The binder covered a patch of its target, a two-component system response regulator from Rhodospirillales, made up of one helix face, the neighbouring strand and the loops beside them. This surface mixed charged side chains with aromatic and aliphatic ones.

Target sequence: MAEYDLSQIKVLVAEDYAPMRKLLGQILFELNVADFQMVTSGKEAIDFLEEYHADLILVDNIMEPIDGTELTRLVRAGKTPADRNIPIIMVSGETSKDLIINARDAGVNEFLAKPISTRMVYQRFLNIIENPRSFVQTDEFYGPDRRRRQMRFPGLDRRRQGYAYPGPAASAAGAST

The starting design, a 71-residue minibinder, was: EDEFLKLGKKQVERFAKLYGLDADKLKKDFETKFKEFEKAIADEKDDDKKFQSIFNFMRNFIKMIKKYKKQ

Predicted complex (target, then binder):
């Protein structure tokens, strides 16, 4: 498993297909994400964000009402209770260039093509964590830039290890089987 | 075998071994308690709430294993 402690991250999953919700929950549990919640539409996600201070959203592209792209646009426009810069990972069965560009233009941080795996999700989490400007305009969850700069995994300074931190795939994958 | 049971036992074994605990004993304890938990939530018709409850149960069990390390 990766050396980042994901147990402190609150993840909201928006996915309307039950087998995919199950798979995402299995993946998040395997990654030791201690707090995640499932909703089945963009509408439910918005409603739930009033009570759940998510740090990251995993969202399927296709949902009703309010699909993943529209949910993303609403978040970035400040039309939801979530931090406008909350990391959003979009999951989709379609991988066309136009879809990926449109998702990025809506404000998606990372894109995952189905079929997904624990490693693929972990790599997207790593990309978000290691590109801190995705969190620059936090106001309620992560706070100002000063705190984010000081607080990037204070107990897990990867530079001290000298090895294994491209997300030690051998350790995470091999050890967990 | 239930996919959630299989996943939970896999993670229980992983953390038990990481902490030098008896993995076989903890997996058996997990299986017993998980089956009781599934029975207790059998009436929940909202799939999202059911899945969340299952994952919360499994996560809490792993949290308990971690507490044995701290003693």

Its first and third helices faced the target. All structures and binding effects described here came from computation, and none was measured. Each round edited the current lead, which at first was the starting design.

Round 1 combined p.Glu3Ile, p.Phe4Tyr and p.Arg14Val in the binder's first helix. Glu3 had grazed the target's Lys22 and Gln26, Phe4 had rested against Lys22, and Arg14 had hydrogen-bonded to the backbone of Glu30. Predicted affinity was lower, and the edits were dropped. No reliable binding pose emerged, and the blame could not be assigned to any one edit.

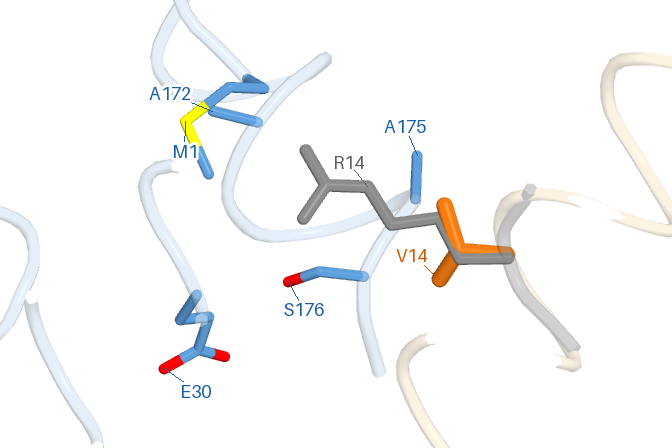
The p.Arg14Val edit near target Glu30, with the old side chain in gray, the new one in orange and target residues in blue. Each close-up shows one of several predicted models, with close polar atoms joined by dashes; only those that persist from model to model count as bonds in the text.

Round 2 made p.Gln11Trp, replacing a first-helix glutamine that lay against the target's Phe29 and Glu30 and hydrogen-bonded to their backbone. Predicted affinity was about the same, so the current lead stayed. The tryptophan met target Phe29, Asn32 and Ala34, but the binder shifted, its Lys10 losing a salt bridge to Glu30 and its Arg59 losing hold of Ala34. New packing may have merely offset the lost polar bonds.

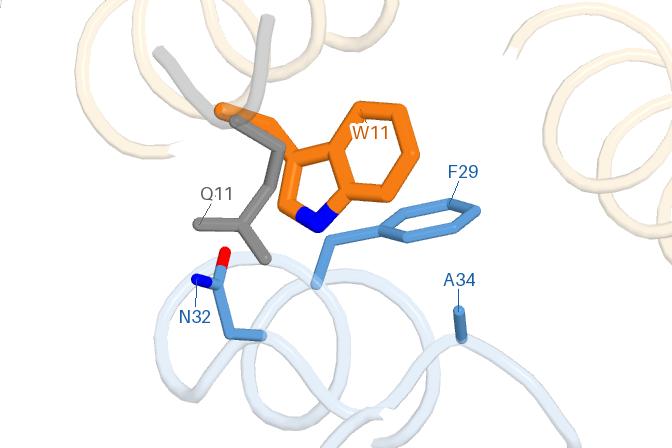
The p.Gln11Trp edit with target Phe29, Asn32 and Ala34.

In round 3, p.Glu3Trp stood alone, at the position that brushed the target's Lys22 and Gln26. The variant came out behind in the prediction, with no dependable pose, and was discarded. Such light contacts explained little, though an acid may suit the nearby lysine better than a hydrophobic group does.

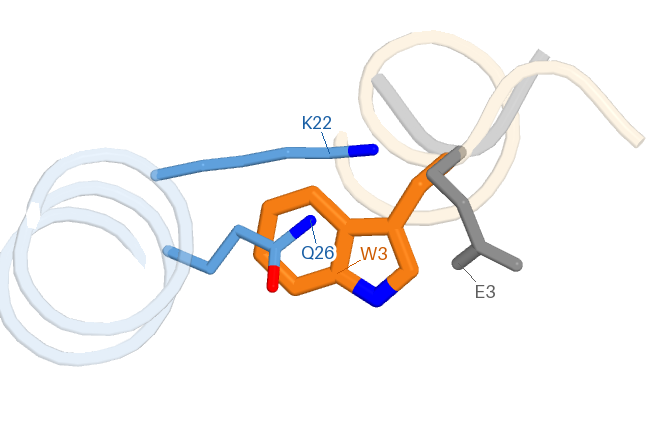
The p.Glu3Trp edit with target Lys22 and Gln26.

Round 4 paired p.Leu7Ile with p.Arg14Pro. The first-helix leucine had nestled against target Gln26 and Phe29, while the arginine had bonded to the Glu30 backbone. Predicted affinity fell, and neither edit was kept. The binder could not be placed with confidence. Proline disrupts helices and isoleucine branches closer to the backbone than leucine, so either could have contributed.

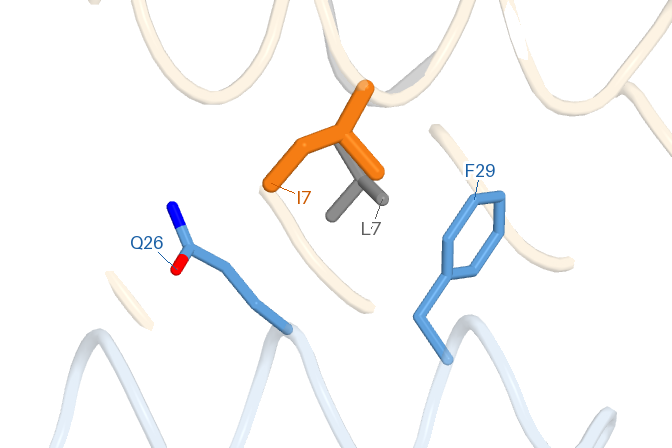
The p.Leu7Ile edit with target Gln26 and Phe29.

Round 5 brought together p.Phe4Leu, p.Leu7Gly and p.Gln52Met. Phe4 had touched target Lys22, Leu7 had covered Gln26 and Phe29, and Gln52, in the third helix, had skimmed the strand from Phe36 to Met38. The set was expected to reduce affinity and was abandoned. Its pose was uncertain. Glycine removes a packing side chain and loosens a helix, making it a plausible but unproven cause.

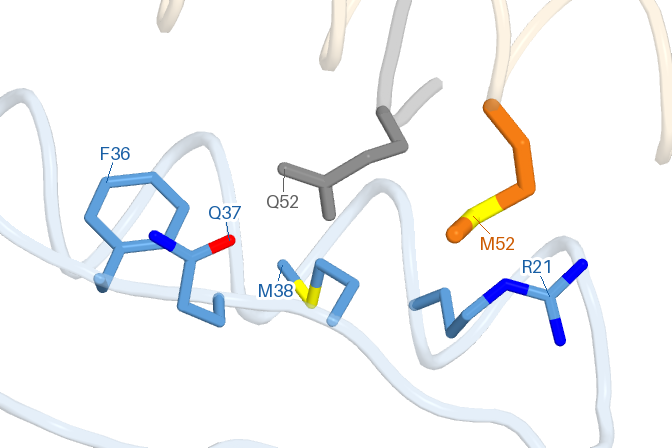
The p.Gln52Met edit with target Arg21, Phe36, Gln37 and Met38.

Round 6 introduced p.Met58Arg where a third-helix methionine leaned on the target's Phe29. Predicted affinity was lower, leaving the current lead in place. No convincing pose was found, perhaps because a charged group is costly to bury in a hydrophobic contact.

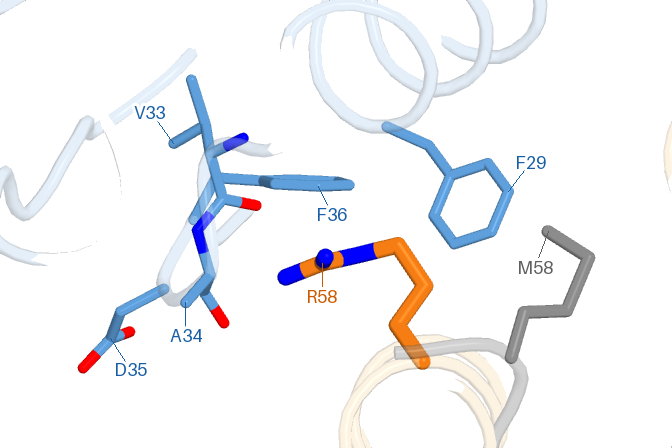
The p.Met58Arg edit with target Phe29 and Val33 to Phe36.

With p.Arg14Phe, round 7 changed only the arginine that bonded to the backbone of target Glu30. This variant came out behind in the prediction and was set aside without a trustworthy pose. Phenylalanine, like valine and proline, has no side-chain hydrogen-bond donor, which suggested that the polar link mattered.

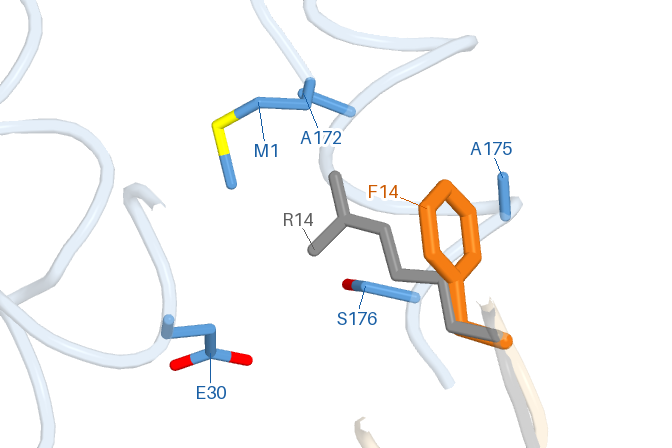
The p.Arg14Phe edit near target Glu30.

Round 8 tried p.Phe55Asp in the third helix, where the ring had lain across the target's Gly25, Gln26 and Phe36. Predicted affinity fell, and the edit was rejected. The binder had no well-defined placement. Glycine leaves a hollow on a helix surface, which a ring could probably fill and a short, charged side chain could not.

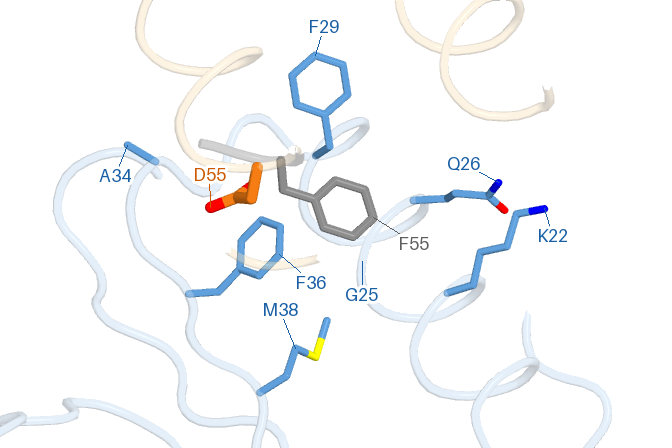
The p.Phe55Asp edit with target Lys22, Gly25, Gln26, Phe29 and Phe36.

Round 9 applied p.Leu7Arg to the leucine resting on target Gln26 and Phe29. The edit was expected to reduce affinity, so it was not retained. The pose was unresolved. Taken with the isoleucine and glycine variants, this hinted that both leucine's shape and its nonpolar character suited the site.

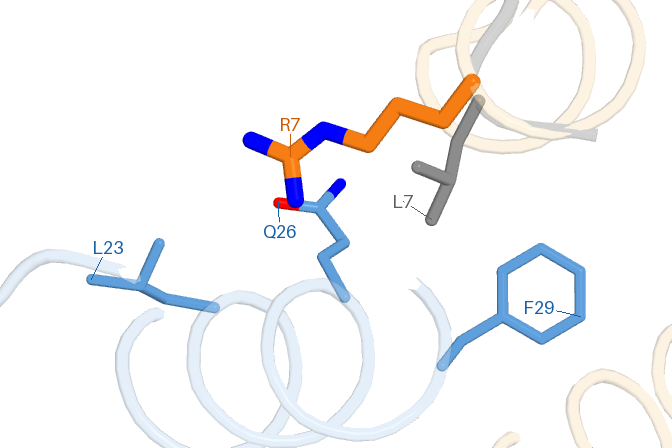
The p.Leu7Arg edit with target Leu23, Gln26 and Phe29.

Round 10 combined p.Lys17Asn and p.Gln52Met. Lys17, in the first helix, had no lasting contact with the target, and Gln52 only skimmed Phe36, Gln37 and Met38. Predicted affinity rose, and this became the current lead. Met52 settled against target Met38 and Asn17 stayed uninvolved, while binder Ile62 lost touch with Phe29. Nonpolar packing between the methionines was a plausible reason, although the edits were not separated. If so, the accompanying edits had masked that benefit in round 5.

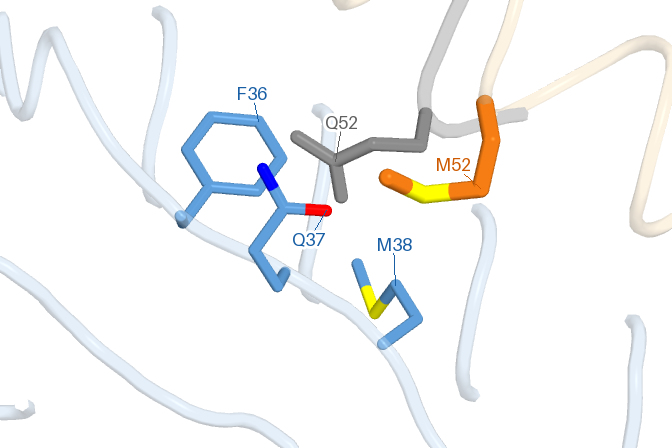
The p.Gln52Met edit with target Phe36, Gln37 and Met38.

Round 11 made p.Arg59Gln in the third helix. In the current lead, the arginine touched target Ala34 and hydrogen-bonded to the Phe36 backbone. Predicted affinity was higher, and the edit was carried forward. Gln59 fitted against Phe29, Ala34 and Phe36 and bonded to the backbone of Val33 and Ala34, while binder Ile62 regained Phe29. A shorter, neutral amide probably sat more comfortably beside the aromatic rings while still pairing with exposed backbone.

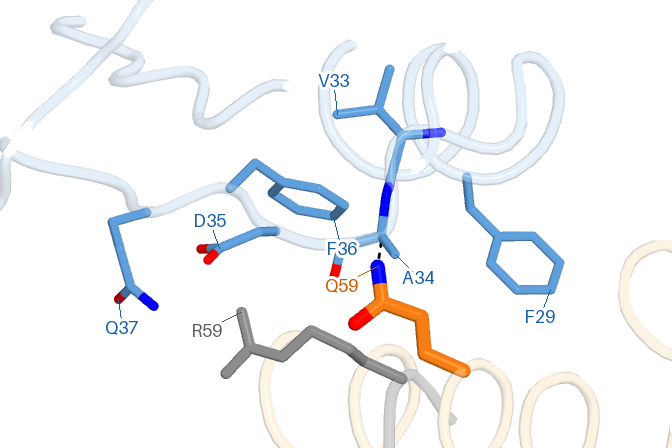
The p.Arg59Gln edit with target Phe29 and Val33 to Gln37.

In round 12, p.Phe55Val replaced the ring that now spanned target Gly25, Gln26, Phe29 and Phe36. Predicted affinity fell sharply, and the phenylalanine stayed. No credible pose remained. Since both valine and aspartate had fared poorly, the site appeared to need bulk as well as hydrophobicity.

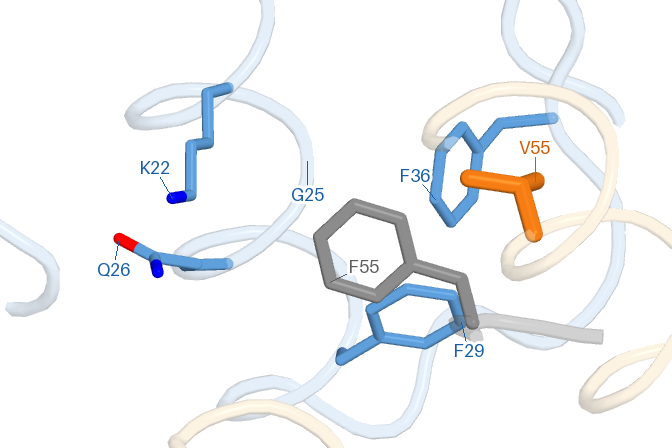
The p.Phe55Val edit with target Lys22, Gly25, Gln26, Phe29 and Phe36.

Round 13 tested p.Phe51Met, one helical turn away, where the ring pressed on the target's Arg21 and Lys22. The variant came out far ahead in the prediction and became the current lead. Met51 touched the same residues, and binder Glu3 lost a hydrogen bond to target Gln26, so the contacts did not explain the gain. A flexible chain may simply have fitted the long stems of arginine and lysine better.

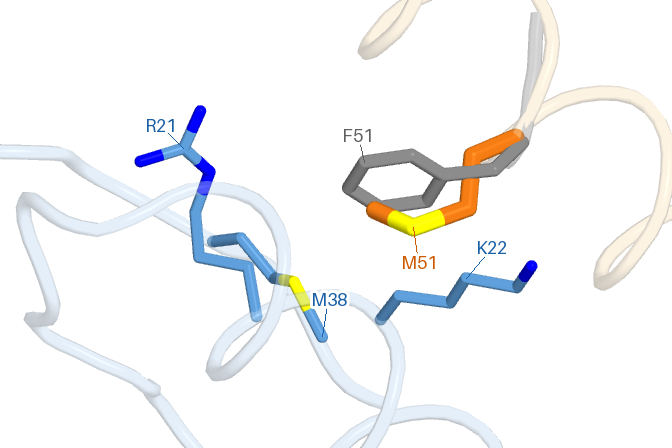
The p.Phe51Met edit with target Arg21, Lys22 and Met38.

Round 14 joined p.Asp47Pro and p.Lys66Met in the third helix. Asp47 had no persistent target contact, and Lys66 lightly touched target Ser7 and Asn32. Predicted affinity was much lower, and the pair was dropped. Met66 and binder Phe15 reached Ser7, and Phe55 gained Lys22 and Met38. However, binder Gln11 and Gln59 lost backbone bonds to Glu30 and Val33, respectively, and Met52 left Phe36. Proline may have disturbed the helix despite making no contact itself.

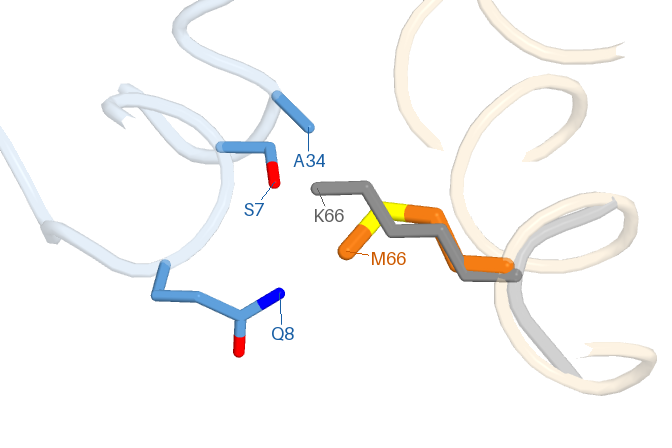
The p.Lys66Met edit with target Ser7, Gln8 and Ala34.

Round 15 combined p.Arg14Asn with p.Asp29Glu. Arg14 had been bonding to the target's Glu30 backbone and forming a salt bridge with the target's Glu3; Asp29, in the second helix, had no regular target partner. The pair was expected to reduce affinity greatly and was discarded. Asn14 bonded to target Asn32, while the new glutamate stayed unengaged. The binder shifted, its Phe15 and Phe55 gaining contacts but its Lys10 and Gln11 releasing Glu30. Arginine's reach and charge may have been needed to anchor this helix.

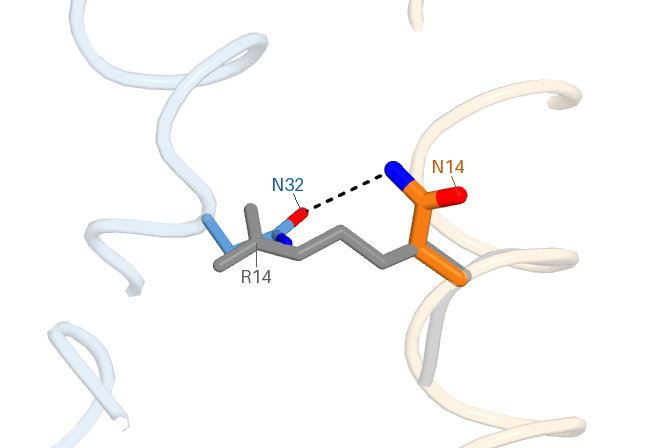
The p.Arg14Asn edit with target Asn32.

Round 16 made p.Gln11Val, p.Asn56Lys and p.Lys66Met. Gln11 had packed against target Phe29 and Glu30 and bonded to their backbone, third-helix Asn56 had no stable contact, and Lys66 had grazed Ser7 and Asn32. Predicted affinity rose, and all three edits entered the current lead. Val11 rested on Phe29, Lys56 brushed Gln37 and Met66 met Ser7.

Binder Arg14 gained hydrogen bonds to the target's Phe29 backbone and Asn32 and packed against Glu30, perhaps using room vacated by the glutamine. Meanwhile, binder Met52, Phe55 and Gln59 lost contacts with Phe36, Gln26 and Val33, respectively. No single edit could be credited, but the presence of Met66 here pointed toward proline as the problem in round 14.

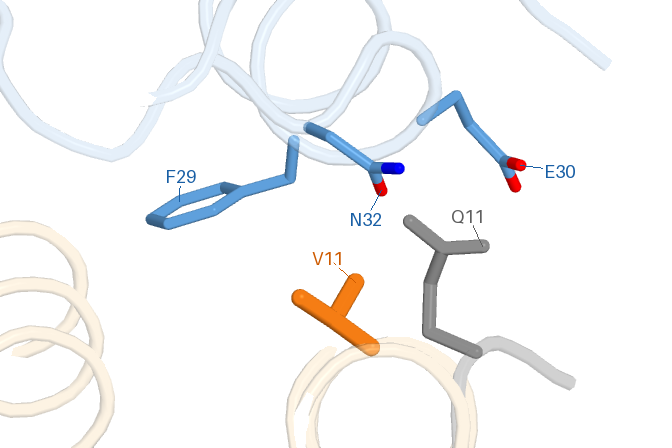
The p.Gln11Val edit with target Phe29, Glu30 and Asn32.

Round 17 paired p.Asp2Glu with p.Lys10Arg. Asp2, in the opening loop, had no consistent target contact, while first-helix Lys10 formed a salt bridge with target Glu30. Predicted affinity was essentially unchanged, and neither edit was adopted. Glu2 stayed uninvolved and Arg10 kept the bridge, suggesting that either positive side chain could serve.

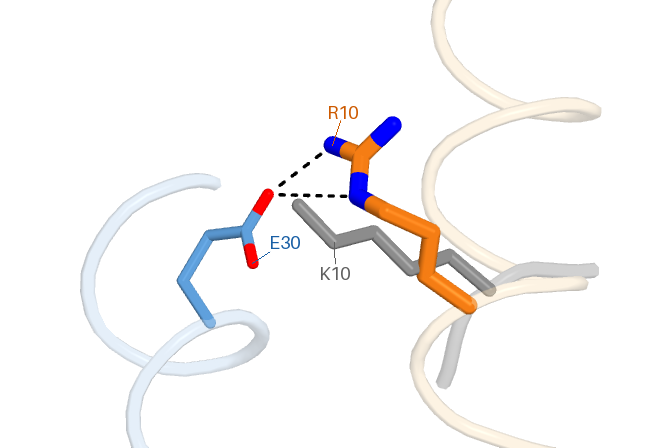
The p.Lys10Arg edit with target Glu30.

The best design overall came from round 16 and carried p.Gln11Val, p.Lys17Asn, p.Phe51Met, p.Gln52Met, p.Asn56Lys, p.Arg59Gln and p.Lys66Met. Its predicted affinity was far higher than the starting design's, and its interface was modelled with confidence.

Final sequence: EDEFLKLGKKVVERFANLYGLDADKLKKDFETKFKEFEKAIADEKDDDKKMMSIFKFMQNFIKMIMKYKKQ

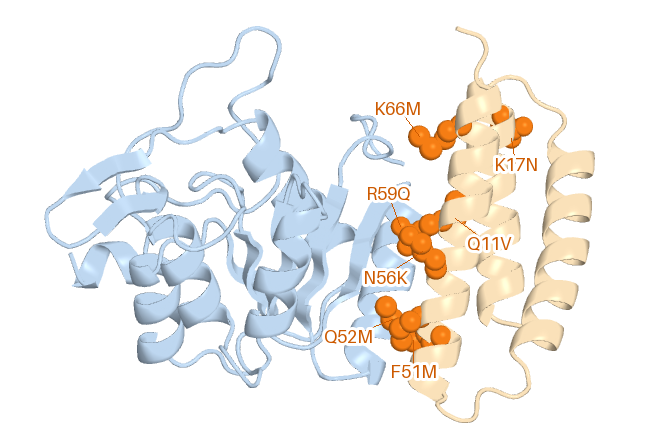
The whole final complex, with the target in pale blue, the binder in pale orange and side chains that differ from the start as orange spheres.

The predictions favored a hydrophobic core around the target's Phe29, formed by the binder's Leu7, Val11, Met58 and Ile62, with the large ring of Phe55 spanning Gly25, Phe29 and Phe36. They preferred flexible methionine at binder position 51, against target Arg21 and Lys22, and neutral glutamine at 59, along the strand backbone. Methionines at 52 and 66, facing target Met38 and Ser7, were favored only in combination with other edits.

Around that core, the best model matched charges: binder Lys10 and Arg14 with target Glu30, Glu3 with Lys22, Asp48 with Arg21, and Lys63 with Asp35. The predictions argued against charge at binder positions 7 and 58, a small side chain at 55, tryptophan at 3, the loss of arginine at 14 and, more tentatively, proline or glycine in the contacting helices.